Ranking minibinder variants against a DUF1844 protein

The site on this DUF1844 domain-containing protein from the Terrabacteria group poses a problem of mixed chemistry. Its largely helical surface sets acidic and basic side chains among small polar and hydrophobic ones, so a binder has to accommodate shape and charge together. Nothing here has been assayed: the structures and all effects on binding are a model's predictions.

Target: MNQNDYFELLVYMITSAAGLEGEPRIYGPLRMIEASQRLCRLILSEDPENQNLKELIELIENGKGKTMSDEKAFYQMLQDAAAKLVDCI

Starting binder: GLSPAERSALLKRRLVRRAERILEDLEVDEPDEEARRVEARFRELVRELKERIARLDVSDPEASQELYKAINEVEEAGVLAGVRLKAAQ

The predicted pose of the binder on its target:
Amino acid sequence: MNQNDYFELLVYMITSAAGLEGEPRIYGPLRMIEASQRLCRLILSEDPENQNLKELIELIENGKGKTMSDEKAFYQMLQDAAAKLVDCI
Amino acid sequence: GLSPAERSALLKRRLVRRAERILEDLEVDEPDEEARRVEARFRELVRELKERIARLDVSDPEASQELYKAINEVEEAGVLAGVRLKAAQ
């Protein structure tokens, strides 16, 4: 386990959250799902055969870039990711 | 344990990594003139963020929050720019 990678994620989460005041509401979910995807990769590095986590990572990757261009598709991806989570845990 | 100066340097190194990730996320294969121009603009923005990180007094909460907001804003601009570049590919 590489503890430095977990600290980099922790720094990302706290400092992005501290800087969100006054930002568009959609940027909070964007930061959260980016952080979640990074956490999925860290879990996967310790459990590399977890296909459900690989699928969740791909689902997030395909949808997270739509934040500004297709807001409904972005929020639909969040719902799909939450539904997929049951298979991952 | 780490001294206060060592802890400050470690935090700053992780903030620099966060800023550098913004450039990495903009990379496209075989960039055209627009992609090169966008990358150059963000390289300049990230360089400025690194200078601010180096000067940060980590014990000053208002200065820290303003820096975190600045990093967030560059990242959000990068997400928008990246969507446009990838759609053009």

The 89-residue binder meets the target with helices 1 and 3. Each trial makes one or more replacements in the template, the best design so far, and is ranked against it. Residues belong to the binder unless marked as the target's.

1. R17Y, in helix 1, ranks worse. R17 only grazes target E8, yet with tyrosine the binder cannot be placed reliably. Losing a positive charge near that acid may matter, though so faint a contact explains little.

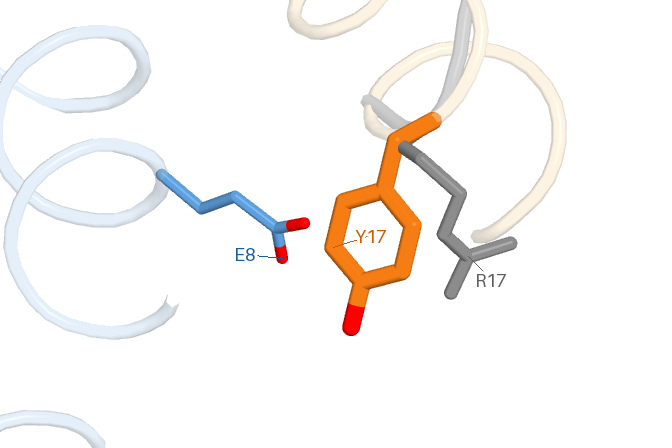
R17Y overlaid on the template's pose, with the old side chain gray, the new one orange and target E8 blue. Each close-up shows one of several predicted models, with close polar atoms joined by dashes; some don't hold up in repeat predictions, and the text doesn't count them.

2. Q65I, in helix 3, also ranks worse. Q65 hydrogen-bonds to E21 in a target loop. Isoleucine's side chain cannot make that bond, which may be why the variant has no dependable pose.

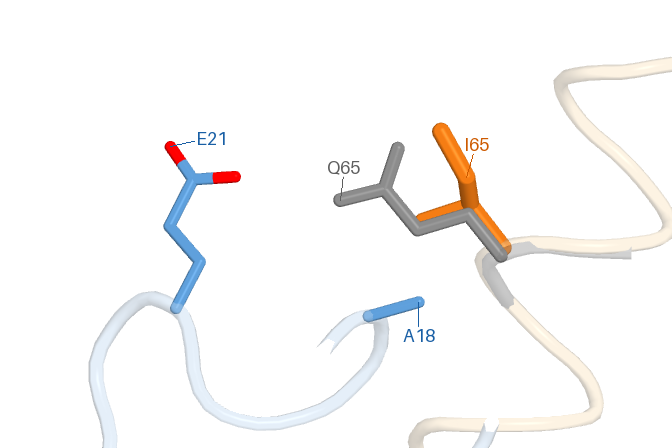
Q65I overlaid on the template's pose, beside target A18 and E21.

3. V16A+Y68F ranks about the same, so the template stays. Position 16, in helix 1, makes no lasting target contact with either side chain. In helix 3, F68 rests against target T15 and A18 just as Y68 does, suggesting that the hydroxyl is dispensable.

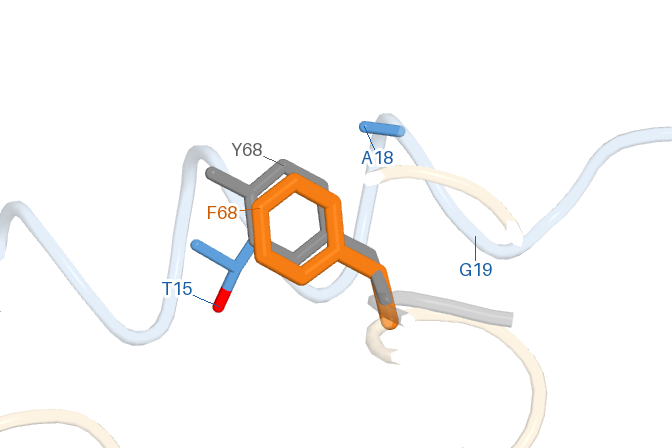
Y68F with target T15, A18 and G19.

4. Y68S ranks worse. Serine offers a hydroxyl but no ring to cover target T15 and A18, and the modelled complex becomes uncertain. The ring appears to be the useful part of tyrosine.

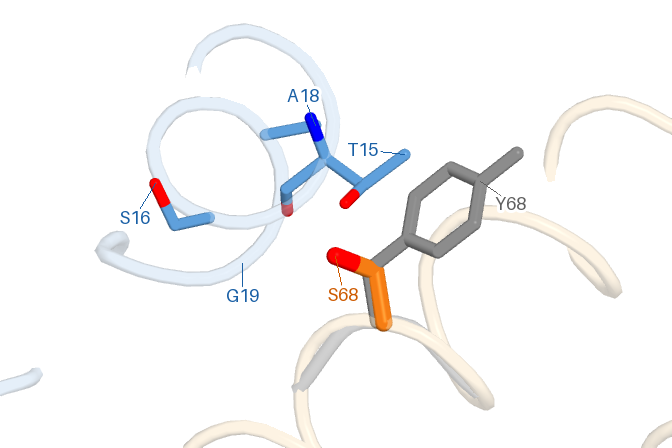
Y68S overlaid on the template's pose, near target T15, S16, A18 and G19.

5. With Y68G, the design again ranks worse and lacks a trustworthy pose. Glycine leaves no side chain to meet target T15 and A18, and its flexibility may also loosen helix 3.

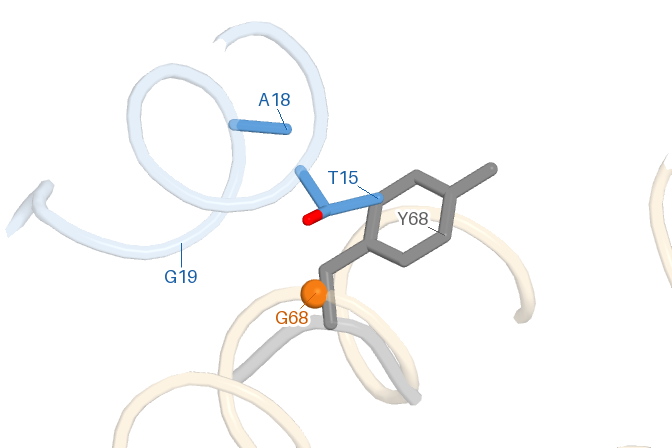
Y68G with target T15, A18 and G19.

6. N72E+L80M, both in helix 3, ranks worse. N72 hydrogen-bonds to the backbone of target S16 and G19, while L80 touches target M68. The variant's placement is unclear. Glutamate lacks asparagine's hydrogen-bond donor, a plausible cause, but either replacement could be responsible.

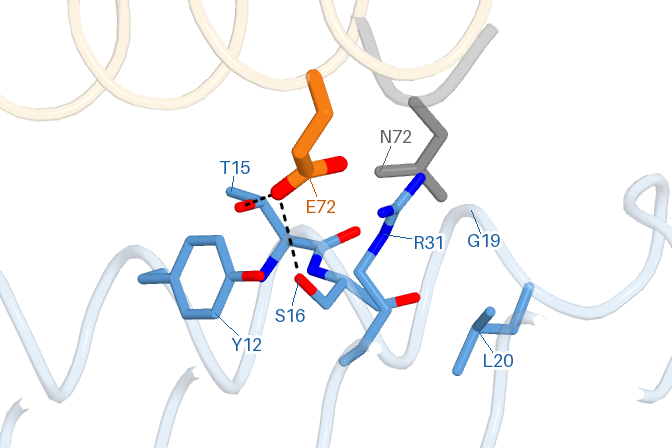
N72E among target Y12, T15, S16, G19, L20 and R31.

7. R21K+Y68W+L80K ranks worse, with no settled pose. K21, in helix 1, retains a positive charge at a position near target R38. Tryptophan may crowd target T15 and A18, and lysine may suit target M68 less than leucine does, but these effects cannot be separated.

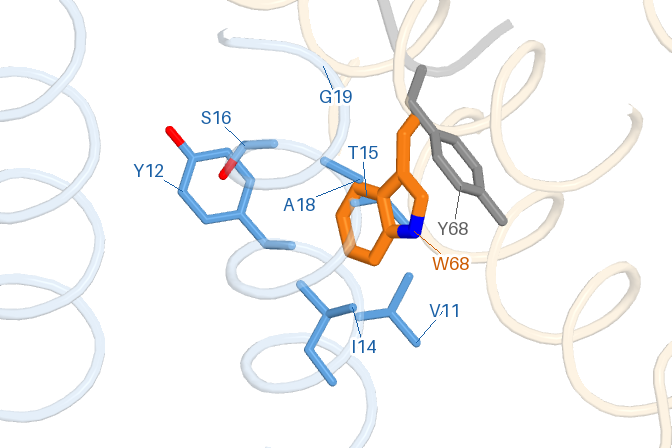
Y68W overlaid on the template's pose, with target V11, Y12, I14, T15, S16, A18 and G19.

8. R14N+R18N+N72M ranks worse. In the template, R14 and R18 of helix 1 hydrogen-bond to target N4 and T15 respectively, and N72 bonds to the target backbone. Disturbing all of these at once probably explains why no reliable complex emerges.

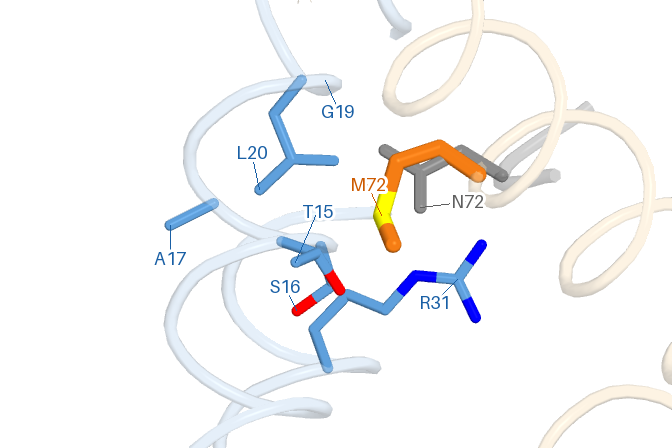
N72M overlaid on the template's pose, with target T15, S16, A17, G19, L20 and R31.

9. R14L+V79I ranks better and becomes the template. L14 gives up the hydrogen bond to target N4 but still lies against target F7, E8 and V11. In helix 3, position 79 shifts from target M68 to target L30 and G65. Improved nonpolar fit is a reasonable inference, though it could come from either replacement.

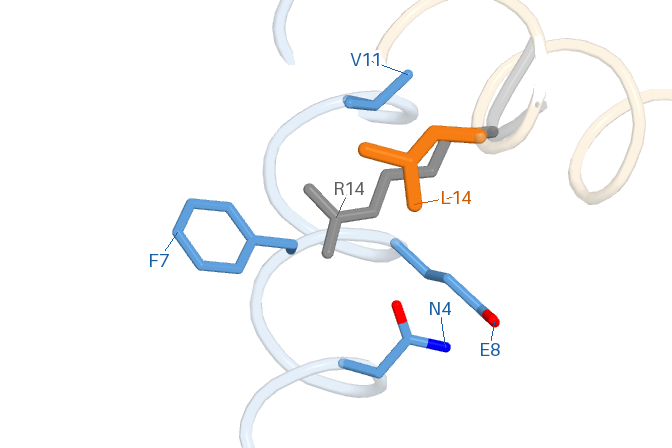
R14L with target N4, F7, E8 and V11.

10. S8A+E75D+E76A ranks worse, and its pose is unresolved. S8, in helix 1, has no regular partner. E75 and E76, in helix 3, both form salt bridges with target R31, and E75 also hydrogen-bonds to target Y12. Shortening one acid and removing the other may undo this network.

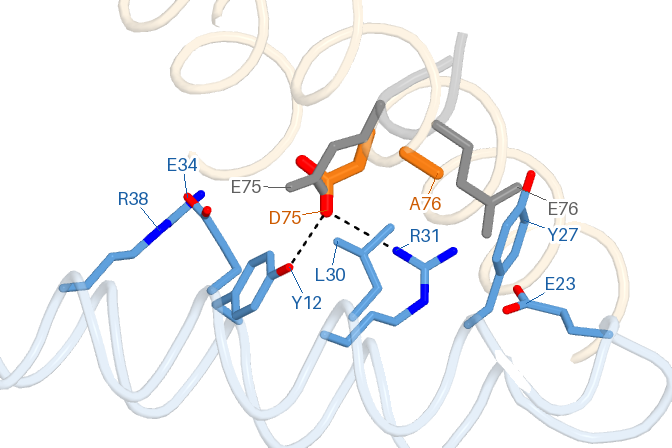
E75D+E76A with target Y12, E23, Y27, L30, R31, E34 and R38.

11. E73R+E76N+L80F, all in helix 3, ranks far better and is carried forward. E73 and E76 both put negative charge near target E23. Now R73 forms a salt bridge with that acid, while neutral N76 holds target R31 by a hydrogen bond in place of a salt bridge. F80 keeps the contact with target M68 and extends to target L30, G65 and T67. Elsewhere, I79 reaches target K64, while L14 leaves target F7 and N72 loses its bond to target G19. Charge matching and broader packing may both contribute.

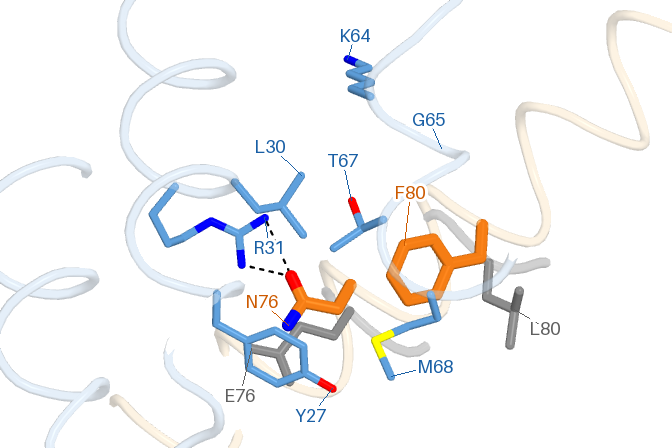
E76N+L80F with target Y27, L30, R31, K64, G65, T67 and M68.

12. L15Y+K86N ranks far worse. In helix 1, Y15 touches target T15 as leucine does, but nearby L11, L14 and R18 lose packing against target V11, E8 and S16 respectively. In helix 3, K86's salt bridge to target E61 becomes a hydrogen bond. Extra bulk, lost charge pairing or both may outweigh the polar contacts gained elsewhere.

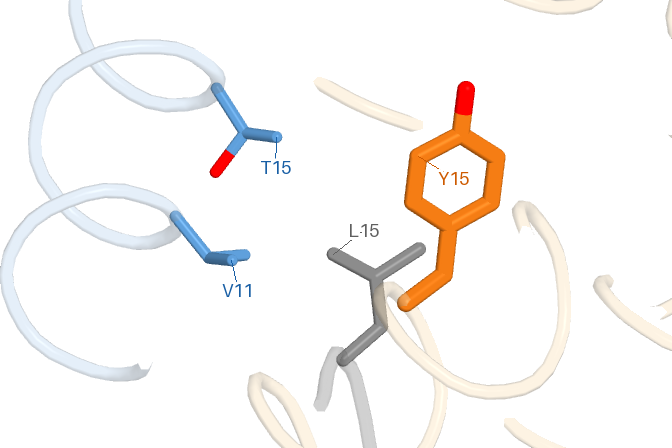
L15Y beside target V11 and T15.

13. V83A ranks better and joins the template. Both side chains sit against target G65 from helix 3, so the contacts do not explain the gain. A smaller residue may simply allow a closer approach to the glycine.

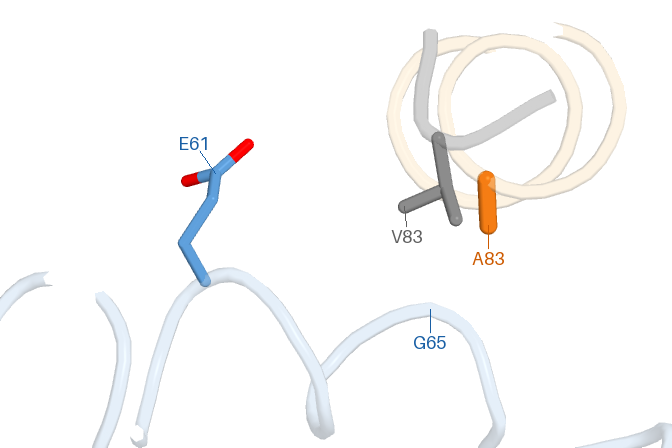
V83A beside target E61 and G65.

14. With R18T, the design ranks far worse and has no convincing pose. R18 lies along target Y12 and S16 and hydrogen-bonds to target T15. Threonine is probably too short to maintain these contacts, which seem to outweigh arginine's repulsion from target R31.

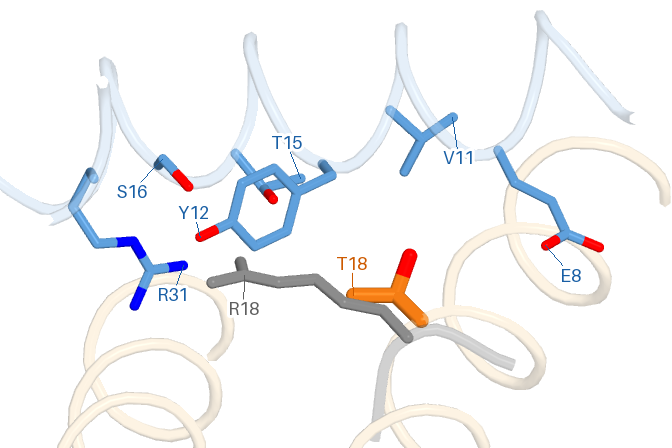
R18T with target E8, V11, Y12, T15, S16 and R31.

15. R17L+E75K ranks worse. L17 still touches target E8 but loses the salt bridge that R17 makes in this template. K75 pairs with target E34, at the expense of salt bridges to target R31 and R38 and the hydrogen bond to target Y12. It also brings positive charge near target R38. Together, the replacements apparently cost more than the new pairing returns.

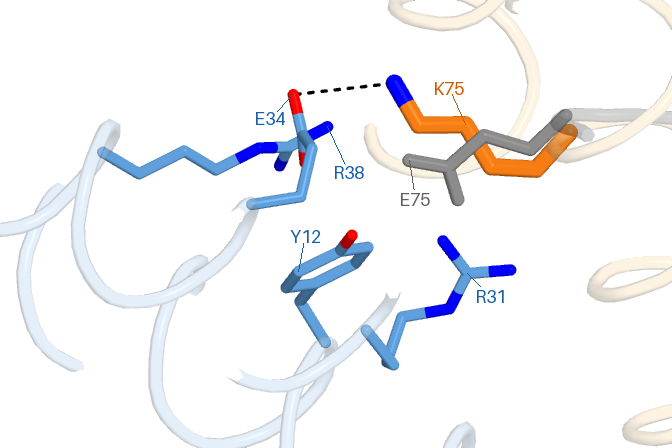
E75K among target Y12, R31, E34 and R38.

16. D25H, in helix 1, ranks better and is kept. D25 sits near the similarly charged target E34, whereas the mostly neutral histidine only brushes target E34, R38 and K64. The benefit likely comes from relieving repulsion.

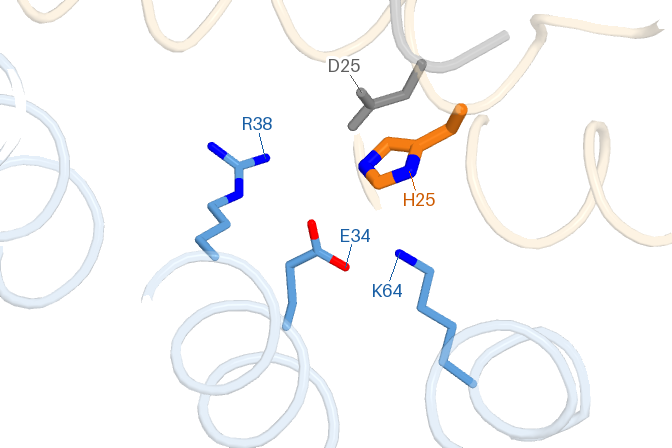
D25H with target E34, R38 and K64.

17. R21L ranks worse. Leucine removes a like charge near target R38, but also the salt bridge that R21 now makes with target E8. L11 and L14 lose their packing on target V11 and E8 too, suggesting that the bridge helps seat helix 1.

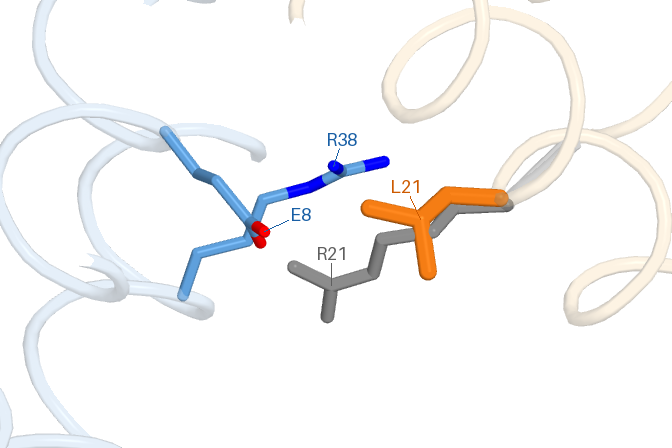
R21L with target E8 and R38.

18. L14Y+N76Y ranks worse. Y14 adds a hydrogen bond to target N4 and contact with target F7. Y76 spreads over target Y27, L30 and R31 but lacks asparagine's hydrogen bond to that arginine, which bonds to N72 instead. K69 and E75 lose packing on target E23 and R31. The rings may disturb the polar network, though neither is tested alone.

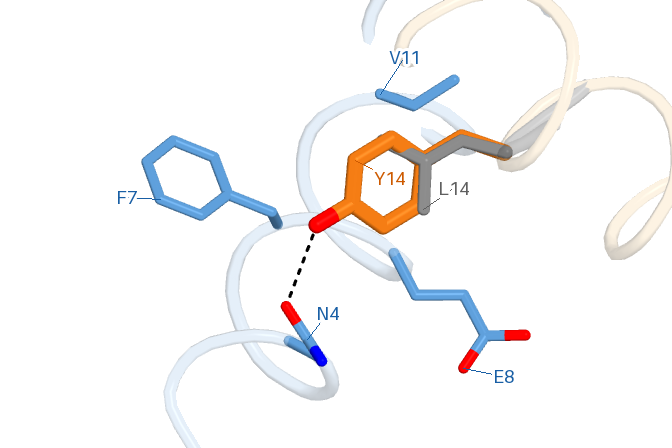
L14Y with target N4, F7, E8 and V11.

The best design overall carries R14L+D25H+E73R+E76N+V79I+L80F+V83A. It ranks far better than the start, and its interface is predicted with confidence.

Final binder: GLSPAERSALLKRLLVRRAERILEHLEVDEPDEEARRVEARFRELVRELKERIARLDVSDPEASQELYKAINRVENAGIFAGARLKAAQ

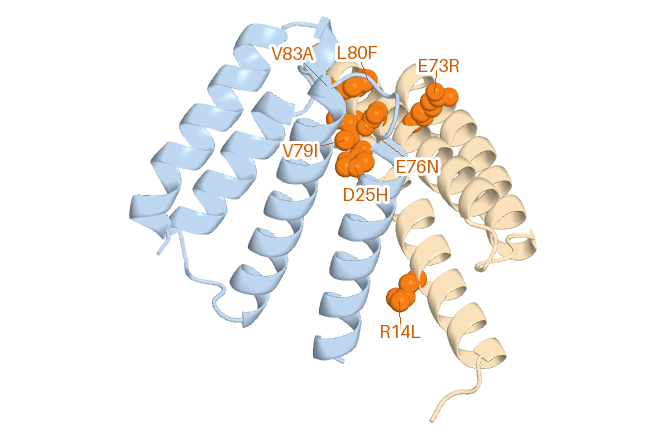
The final complex, with the target pale blue, the binder pale orange and side chains that differ from the start as orange spheres.

On helix 1, the predictions favor leucines at 11, 14 and 15 around target V11, a long arginine at 18 bonding to target T15 and S16, and arginines at 17 and 21 beside target E8. Position 25 fares better without an acid near target E34.

On helix 3, they favor glutamine at 65, a tyrosine or phenylalanine ring at 68 and a small residue at 83. Combined replacements give less direct support for N72 against the target backbone, R73 and K86 opposite target E23 and E61, E75 and N76 around target R31, and hydrophobic I79 and F80 over the patch around target G65.

The predictions argue against shortening R18, stripping the ring from position 68, or trading the polar contacts of R21 and Q65 for hydrophobic side chains. Added bulk also calls for caution, since every variant that introduces a tyrosine ranks worse, even when it gains contacts.